Scientist: The target is the DUF4351 domain-containing protein from Synechococcales, and the binder is a nanobody. Residues are numbered sequentially along each chain.

Target sequence: MVIASIPREEIRHTRAVQDWLAESRQLNRRCGPLSETTTAQIQALPLEQLEALADALLDFHGPADLATWLAANA

Starting nanobody: QVKLEESGGGLVQAGRSLRLSCAASEHIAGNYVLGWFRQAPGKERESVAVIEGDSGSTSYADSVKGRFTISRDNAKKTLYLQMNSLKPEDTAVYYCAAIDLDDLLNVSWGQGTQVTVSS

Folding the sequences together gives this model.
């Protein structure tokens, strides 16, 4: 069996997306679901921004906080 | 497509006040966030103050809370930032923005207005 070489950045990016999705459920309960367009935009972020978003998400109270963060950081 | 134009920037002594204005080319209704952002030389852009269109809910950066107040006048299609007790660290280019909550890549930015706070 050949262990496929997956770039470490891709593995960390996939992990960060999954972590963000797990944490975003709290936001959806408070604020309603994100659009498909918004979700795709977030999944396309570079790893550093995705990790920063996951940390910032803990302090969001609604979709305006997400929009504001993206305008400043993305 | 809305166009935004900032005004009211300038040179001011620390401890003084300025009011920034942002005029919109058309009424902004629906699912938007309006806000002020700033960028100092060599630093990343940061949010300063935002107001949500439907609820009117406001949010401020910790560094400006109690000193800055965001407001709007829908009849005049104008967003304001009242900046009191200005400090040298408030020196930056200030930008007005309208963010479409249904398409977060769809942000309308103004051209920016320079605020310089001298000691």
């Amino acid at each position: 069996m050949v262990i496929a070489s997956i770039p470490r950045e891709e593995i960390r990016h996939t992990r960060a997306v999954q972590d963000w999705l797990a944490e975003s459920r709290q936001l959806n309960r408070r604020c309603g679901p994100l659009s498909e367009t918004t979700t795709a935009q977030i999944q396309a972020l570079p790893l550093e921004q995705l990790e920063a978003l996951a940390d910032a998400l803990l302090d969001f109270h609604g979709p305006a906080d997400l929009a504001t963060w993206l305008a400043a950081n993305a | 497509q809305v166009k935004l134009e900032e005004s009211g920037g300038g040179l001011v002594q620390a401890g003084r006040s300025l009011r920034l204005s942002c005029a919109a080319s058309e009424h902004i209704a629906g699912n938007y966030v309006l806000g002020w952002f700033r960028q100092a030389p060599g630093k990343e852009r940061e949010s300063v103050a935002v107001i949500e269109g439907d609820s009117g809910s406001t949010s401020y950066a910790d560094s400006v809370k109690g000193r800055f107040t965001i407001s709007r006048d829908n009849a005049k299609k104008t967003l304001y930032l009242q900046m009191n007790s200005l400090k040298p660290e408030d020196t930056a280019v200030y930008y007005c923005a309208a963010i479409d909550l249904d398409d977060l890549l769809n942000v309308s930015w103004g051209q920016g207005t320079q605020v310089t706070v001298s000691s």

Every structure and outcome discussed here is computed from predicted models, and none has been confirmed by experiment.

Take the starting nanobody as the reference. Do Ile99→Phe and Leu104→Arg, both in CDR3, strengthen how the binder holds onto the target?

Colleague: No, binding is predicted to get weaker. In the reference, Ile99 sits against the target's Ala67 and Ala71, while Leu104 is buried among Thr38, Leu66, Ala67 and Leu70. The model finds no reliable placement for the variant, so there are no new contacts to read. A likely reason is that arginine brings a positive charge into a greasy pocket, though Phe99 may contribute too. The reference stays as it was.

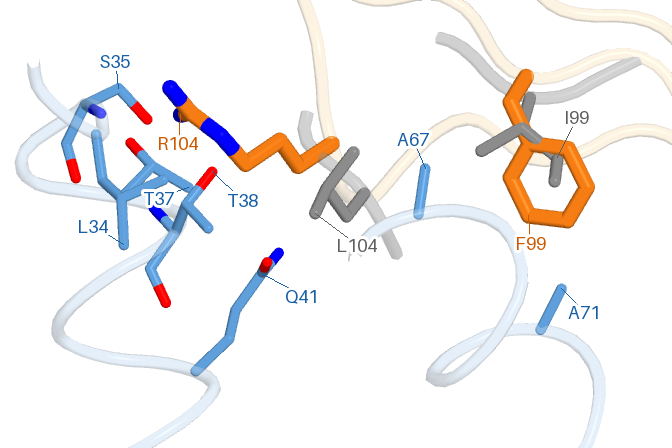
Ile99→Phe and Leu104→Arg laid onto the earlier design's pose, near the target's Thr38, Ala67 and Ala71; old side chains are gray, new ones orange and target residues blue. Dashes in these pictures mark polar contacts in a single prediction; a bond that most other predictions lack is treated as absent in the text.

Scientist: Next, two more CDR3 mutations, Leu101→Phe and Leu105→Gln. Is complex formation with the target favoured or disfavoured by them?

Colleague: Disfavoured, by the prediction. Leu101 only grazes the target's Pro63, Ala64 and Ala67, whereas Leu105 lies firmly against Gln41. The variant's docking is too uncertain to show what replaces those contacts. Glutamine is more polar than leucine, which may cost some nonpolar contact, but the pair can't be separated. The reference is unchanged.

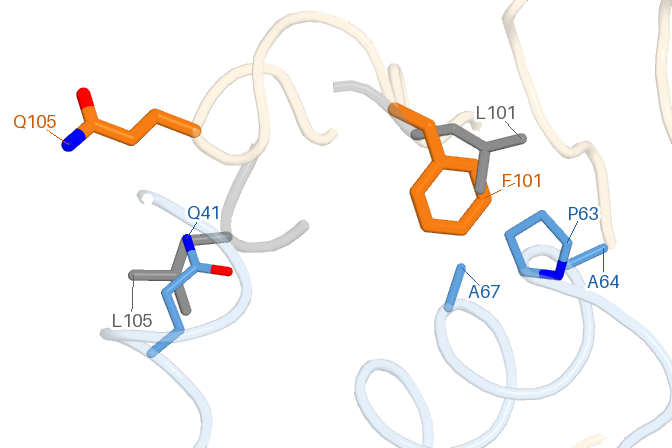
Leu101→Phe and Leu105→Gln laid onto the earlier design's pose, with the target's Gln41, Pro63, Ala64 and Ala67.

Scientist: Now Val50→Ile in CDR2 with Asp102→Glu in CDR3. If these were the only differences from the reference, would binding remain the same?

Colleague: Yes, it is predicted to stay about the same. Val50 rests on the target's Thr68, and Ile50 does likewise. Position 102 has no steady contact before or after. Both swaps are conservative, which probably explains the small effect. The framework residue Arg45 does lose its side-chain hydrogen bond to the backbone of Ala71, without a clear penalty. With no gain, neither mutation is kept.

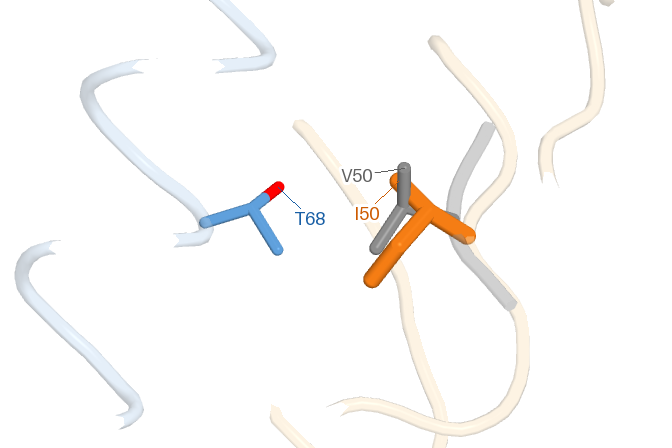
Val50→Ile beside the target's Thr68.

Scientist: Do Ile99→Phe and Asp103→Arg, again in CDR3, strengthen the hold on the target?

Colleague: No, the variant is predicted to bind more weakly. Ile99 covers Ala67 and Ala71 in the reference, and Asp103 lightly brushes Thr37. No dependable pose emerges for the variant. Arg103 reverses the charge at its position and Phe99 is bulkier than isoleucine; either could be the trouble, and the contacts can't say which. The reference carries on unaltered.

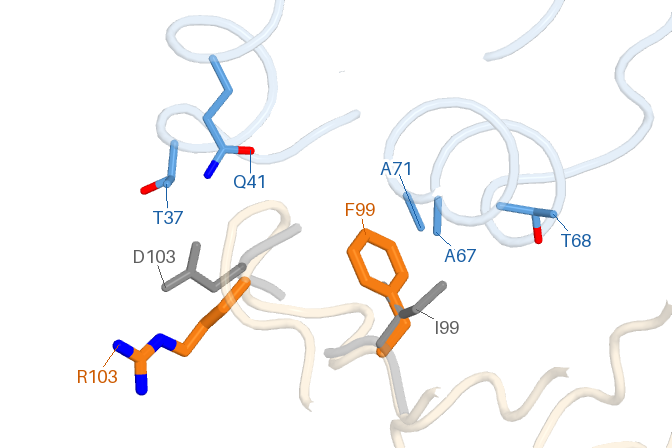
Ile99→Phe and Asp103→Arg laid onto the earlier design's pose, with the target's Thr37, Gln41, Ala67 and Ala71.

Scientist: What about Val33→Lys in CDR1 together with Ile99→Trp in CDR3? Is complex formation favoured or disfavoured?

Colleague: Disfavoured, according to the model. Val33 is a small nonpolar residue resting on the target's Ala64, and Ile99 covers Ala67 and Ala71. The variant's position on the target is left unresolved. Lysine puts a charge where the reference has a nonpolar contact, and tryptophan is much larger than isoleucine, so both are plausible causes. Neither is carried forward.

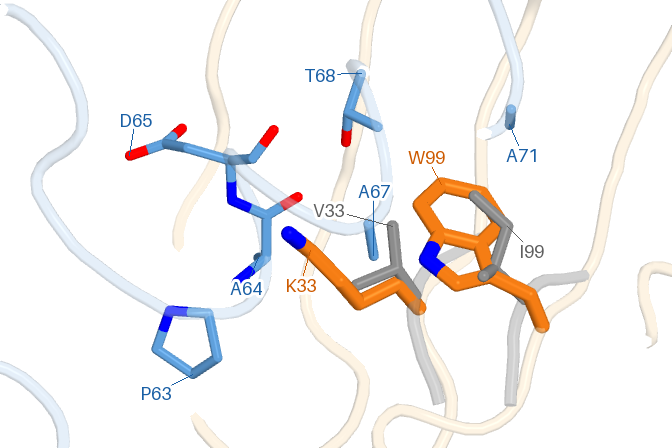
Val33→Lys and Ile99→Trp laid onto the earlier design's pose, with the target's Ala64, Ala67 and Ala71.

Scientist: Suppose Val33→Met in CDR1 and Glu52→Tyr in CDR2 were the only differences from the reference. Would binding remain the same?

Colleague: No, it would be expected to decrease. Val33 makes the firm contact with the target's Ala64, and Glu52 just touches the same residue. The variant can't be placed with confidence. Both new side chains are larger, so crowding around Ala64 is a possible reason. The reference keeps Val33 and Glu52.

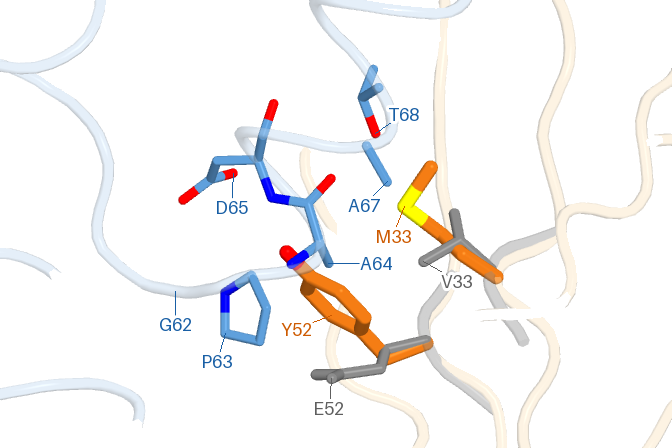
Val33→Met and Glu52→Tyr laid onto the earlier design's pose, with the target's Pro63, Ala64 and Ala67.

Scientist: Staying in CDR2, do Gly53→Leu and Asp54→Ser strengthen how the binder holds onto the target?

Colleague: Yes, binding is predicted to strengthen. The contacts don't explain it: neither position steadily touches the target, before or after. The variant becomes the new reference, so Leu53 and Ser54 are carried forward together, and the gain can't be assigned to one of them.

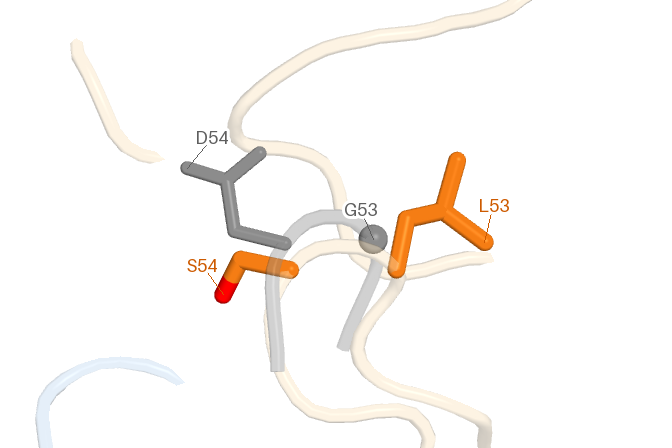
Gly53→Leu and Asp54→Ser in CDR2, with no target residue close enough to be drawn.

Scientist: On that new reference, is complex formation favoured or disfavoured by Ile99→Phe with Leu101→Ile?

Colleague: Disfavoured, in the prediction. Ile99 still lies on the target's Ala67 and Ala71, and Leu101 makes only glancing contact with Pro63, Ala64 and Ala67. The model is unsure how the variant docks. Leu101→Ile keeps a similar size and polarity, so the bulkier, aromatic Phe99 is the likelier problem, but that remains an inference. The reference stands.

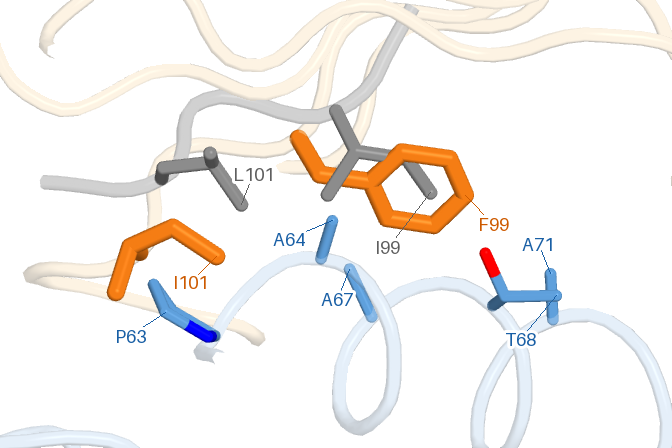
Ile99→Phe and Leu101→Ile, with the target's Pro63, Ala64, Ala67 and Ala71.

Scientist: Try Ile99→Ser and Leu105→Gln. If they were the only differences from the reference, would binding remain the same?

Colleague: No, it would be predicted to decrease, and by a large margin. Ile99 covers Ala67 and Ala71, while Leu105 covers Gln41. Both nonpolar side chains become polar at once, which probably strips away much of what CDR3 offers this surface. With no trustworthy pose for the variant, that can't be checked contact by contact. Both mutations are dropped.

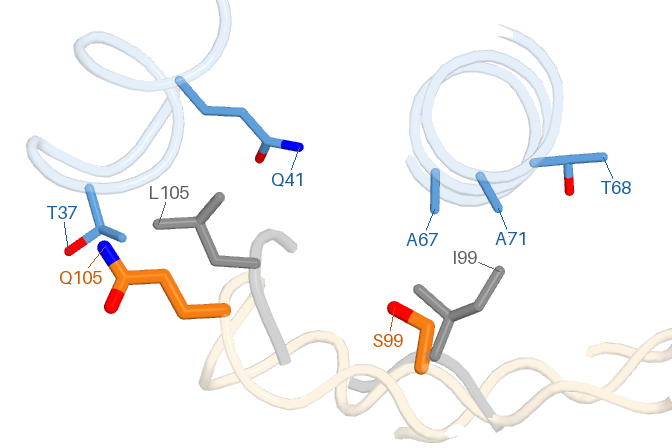
Ile99→Ser and Leu105→Gln laid onto the earlier design's pose, with the target's Gln41, Ala67 and Ala71.

Scientist: Do Ile28→Pro in CDR1 and Leu104→Met in CDR3 strengthen the hold?

Colleague: Yes, the predicted gain is large. Position 28 has no steady target contact either way. Leu104 already packs against Thr38, Leu66, Ala67 and Leu70; Met104 keeps all four, adds Pro63, and its backbone hydrogen-bonds to Thr38 and Gln41. Nearby, the backbones of Asp102 and Leu105 gain hydrogen bonds to Ser35 and Gln41, and Asp103 now rests on Thr37. Methionine's long, flexible nonpolar side chain may suit this pocket, though Pro28 could share the credit. Pro28 and Met104 both join the reference.

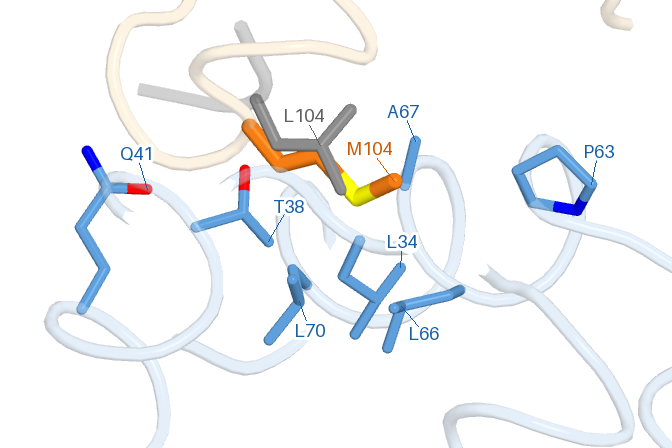
Leu104→Met among the target's Thr38, Pro63, Leu66, Ala67 and Leu70.

Scientist: Against this updated reference, is complex formation favoured or disfavoured by Asp102→Pro and Asp103→Asn?

Colleague: Disfavoured, as modelled. Asp102's backbone bond to the target's Ser35 becomes a Pro102 backbone bond to Thr38. Asp103 had packed on Thr37, bonded to Thr38 through its backbone and to Gln41 through its side chain; Asn103 holds nothing steadily. Met104 also loses its backbone bonds and its contact with Pro63. Losing the negative charge at 103 may matter, but Pro102 changes the same stretch of loop. The reference remains.

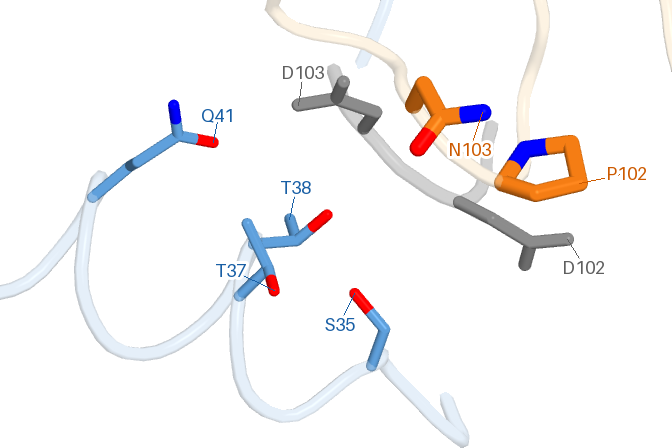
Asp102→Pro and Asp103→Asn near the target's Ser35, Thr37, Thr38 and Gln41.

Scientist: Now Glu52→Leu in CDR2 and Leu105→Ser in CDR3. With only these differences from the reference, would binding remain the same?

Colleague: No, a large decrease is predicted. Glu52 lies against the target's Ala64 in this reference, and Leu52 has no steady contact. Leu105 packs on Gln41 and Leu70 and bonds to Gln41 through its backbone; Ser105 merely skims Gln41. Serine is small and polar, so it probably can't replace leucine's nonpolar contact, but Glu52's loss may add to the damage. Neither mutation is kept.

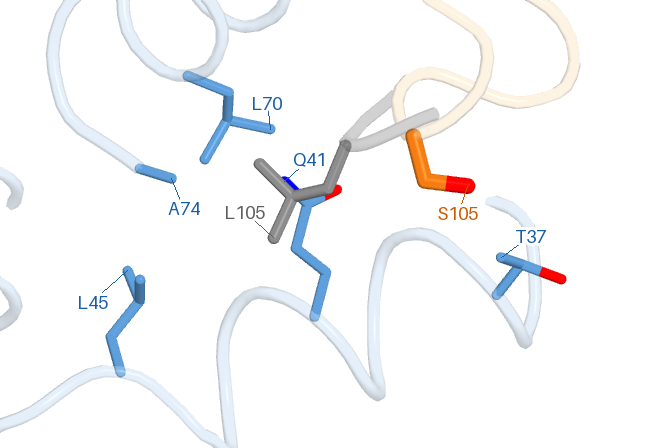
Leu105→Ser near the target's Gln41 and Leu70.

Scientist: Do Asp103→Tyr and Val107→Gln, both in CDR3, strengthen binding?

Colleague: No, binding is predicted to weaken. Tyr103 gives up Asp103's contacts with Thr37, Thr38 and Gln41 for a faint touch on Ser35 and Thr38. Gln107 does better locally, packing on Ala71 where Val107 hardly reached it. Yet Met104 and Leu105 both lose their backbone bonds to Gln41. The bulky, uncharged tyrosine probably can't do the aspartate's job. The reference is retained.

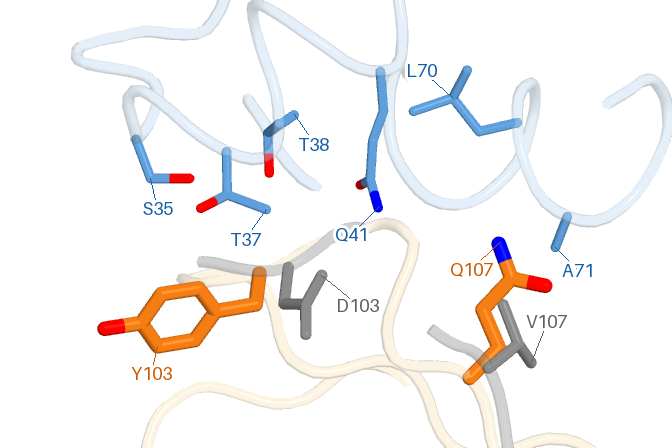
Asp103→Tyr and Val107→Gln, with the target's Thr37, Thr38, Gln41 and Ala71.

Scientist: Is complex formation favoured or disfavoured by Met104→Ala with Leu105→Pro?

Colleague: Strongly disfavoured, by prediction. Met104's broad contact with Thr38, Pro63, Leu66, Ala67 and Leu70 shrinks to a light touch on Thr38, and its backbone bonds disappear. Pro105 shifts to Thr37, losing Gln41 and Leu70. Asp102 and Asp103 lose contacts too, and Leu101's new packing on Ala64 doesn't compensate. Alanine is probably too small to fill the pocket, though Pro105 clouds the comparison. Both are rejected.

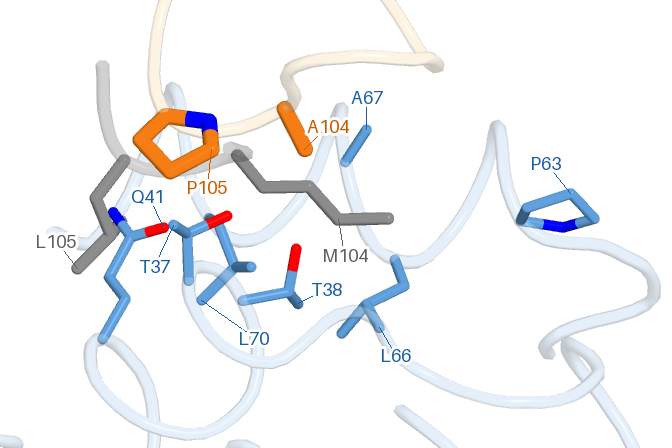
Met104→Ala and Leu105→Pro among the target's Thr38, Gln41, Pro63, Leu66 and Leu70.

Scientist: If Leu105→Phe and Asn106→Asp were the only differences from the reference, would binding remain the same?

Colleague: Yes, roughly the same, as predicted. Phe105 packs on the target's Gln41 and Leu70, as Leu105 does, and adds Ile42 and Leu45. Against that, the backbone bond from 105 to Gln41 goes, as do Asp102's bond to Ser35 and Asp103's contacts with Thr37 and Gln41. Position 106 loses only a faint touch on Gln41. Phenylalanine's larger nonpolar surface may offset the lost bonds. Without an improvement, the reference doesn't change.

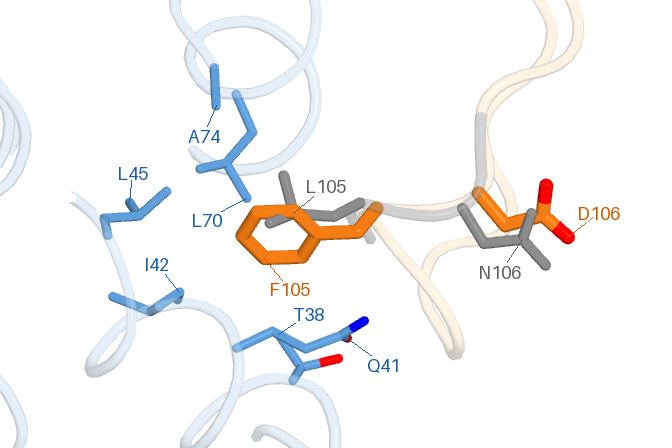
Leu105→Phe and Asn106→Asp, with the target's Gln41, Ile42, Leu45 and Leu70.

Scientist: Do Met104→Leu and Leu105→Pro strengthen the hold on the target?

Colleague: No, binding is predicted to get much weaker. Leu104 keeps the backbone bond to Thr38 and packs on Thr38 and Ala67, but loses Pro63, Leu66, Leu70 and the bond to Gln41. Pro105 packs on Thr37 and Gln41 instead of Gln41 and Leu70. Asp102 and Asp103 again lose contacts. Leucine is less flexible than methionine, which may limit its reach here, but Pro105 is an equally live suspect. The reference holds.

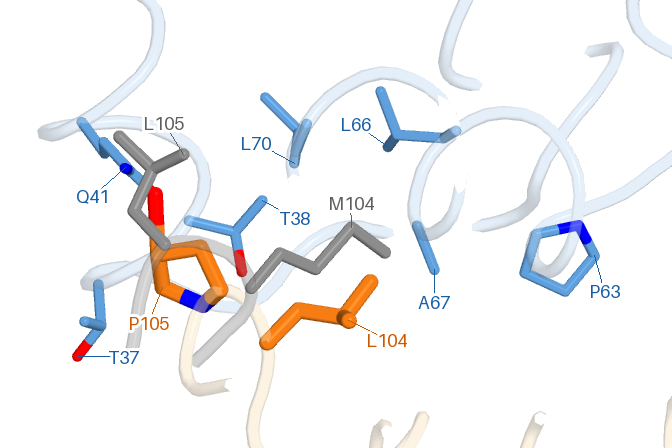
Met104→Leu and Leu105→Pro, with the target's Thr38, Gln41, Pro63, Leu66 and Leu70.

Scientist: Gly30→Ile in CDR1 with Leu105→Pro: is complex formation favoured or disfavoured?

Colleague: Disfavoured, in the model. Position 30 has no steady contact before or after. Pro105 packs on Thr37, Thr38 and Gln41 but loses Leu70 and the backbone bond to Gln41. Asp103's side-chain bond moves from Gln41 to Thr37, and Met104 loses its backbone bond to Gln41. Proline's restricted backbone probably disturbs this stretch of CDR3, although Ile30 can't be cleared. Neither mutation is adopted.

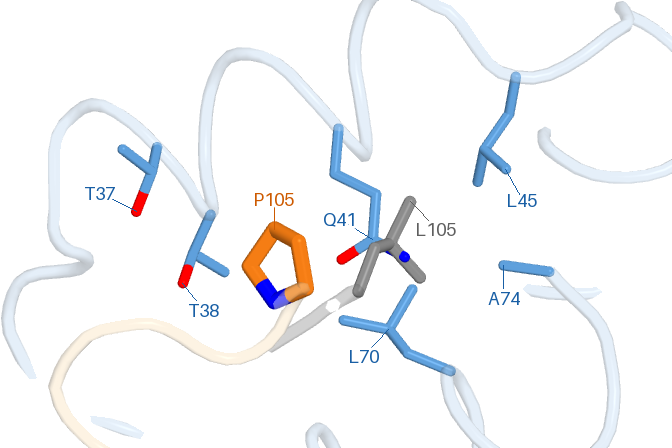
Leu105→Pro near the target's Thr37, Thr38, Gln41 and Leu70.

Scientist: Which design is the overall best, then?

Colleague: The reference carrying Ile28→Pro, Gly53→Leu, Asp54→Ser and Leu104→Met. It is predicted to bind far better than the starting nanobody.

Final sequence: QVKLEESGGGLVQAGRSLRLSCAASEHPAGNYVLGWFRQAPGKERESVAVIELSSGSTSYADSVKGRFTISRDNAKKTLYLQMNSLKPEDTAVYYCAAIDLDDMLNVSWGQGTQVTVSS

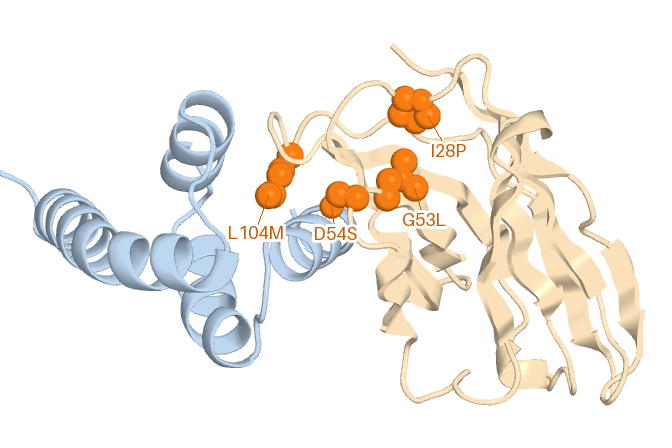
The whole final complex, with the target pale blue, the binder pale orange and the side chains that differ from the start as orange spheres.

Scientist: So what does this target want from a binder?

Colleague: The predictions favor a nonpolar CDR3 set into the groove lined by Thr38, Pro63, Leu66, Ala67 and Leu70. Position 104 is central: methionine is the best choice seen, while arginine, alanine and a return to leucine all appear in weaker variants, each with a second mutation. Position 105 wants a nonpolar side chain over Gln41 and Leu70. Leucine serves well and phenylalanine roughly holds level, but glutamine, serine and proline all accompany losses. At 99, isoleucine suits the alanine surface; phenylalanine, tryptophan and serine fare worse, always in company.

Aspartate at 103 is worth keeping for its contacts with Thr37, Thr38 and Gln41, since arginine, asparagine and tyrosine all come with weaker predictions. Around Ala64, the predictions favor keeping Val33 and Glu52, though their replacements were never tried alone. Framework residues Phe37, Arg45 and Trp109 also touch the Thr68 to Ala72 stretch, but no mutation tests them.

Avoid putting charge or small polar groups into the nonpolar groove, or proline at 105. And leave room for surprises: Leu53 and Ser54 come with a predicted gain that no direct contact explains.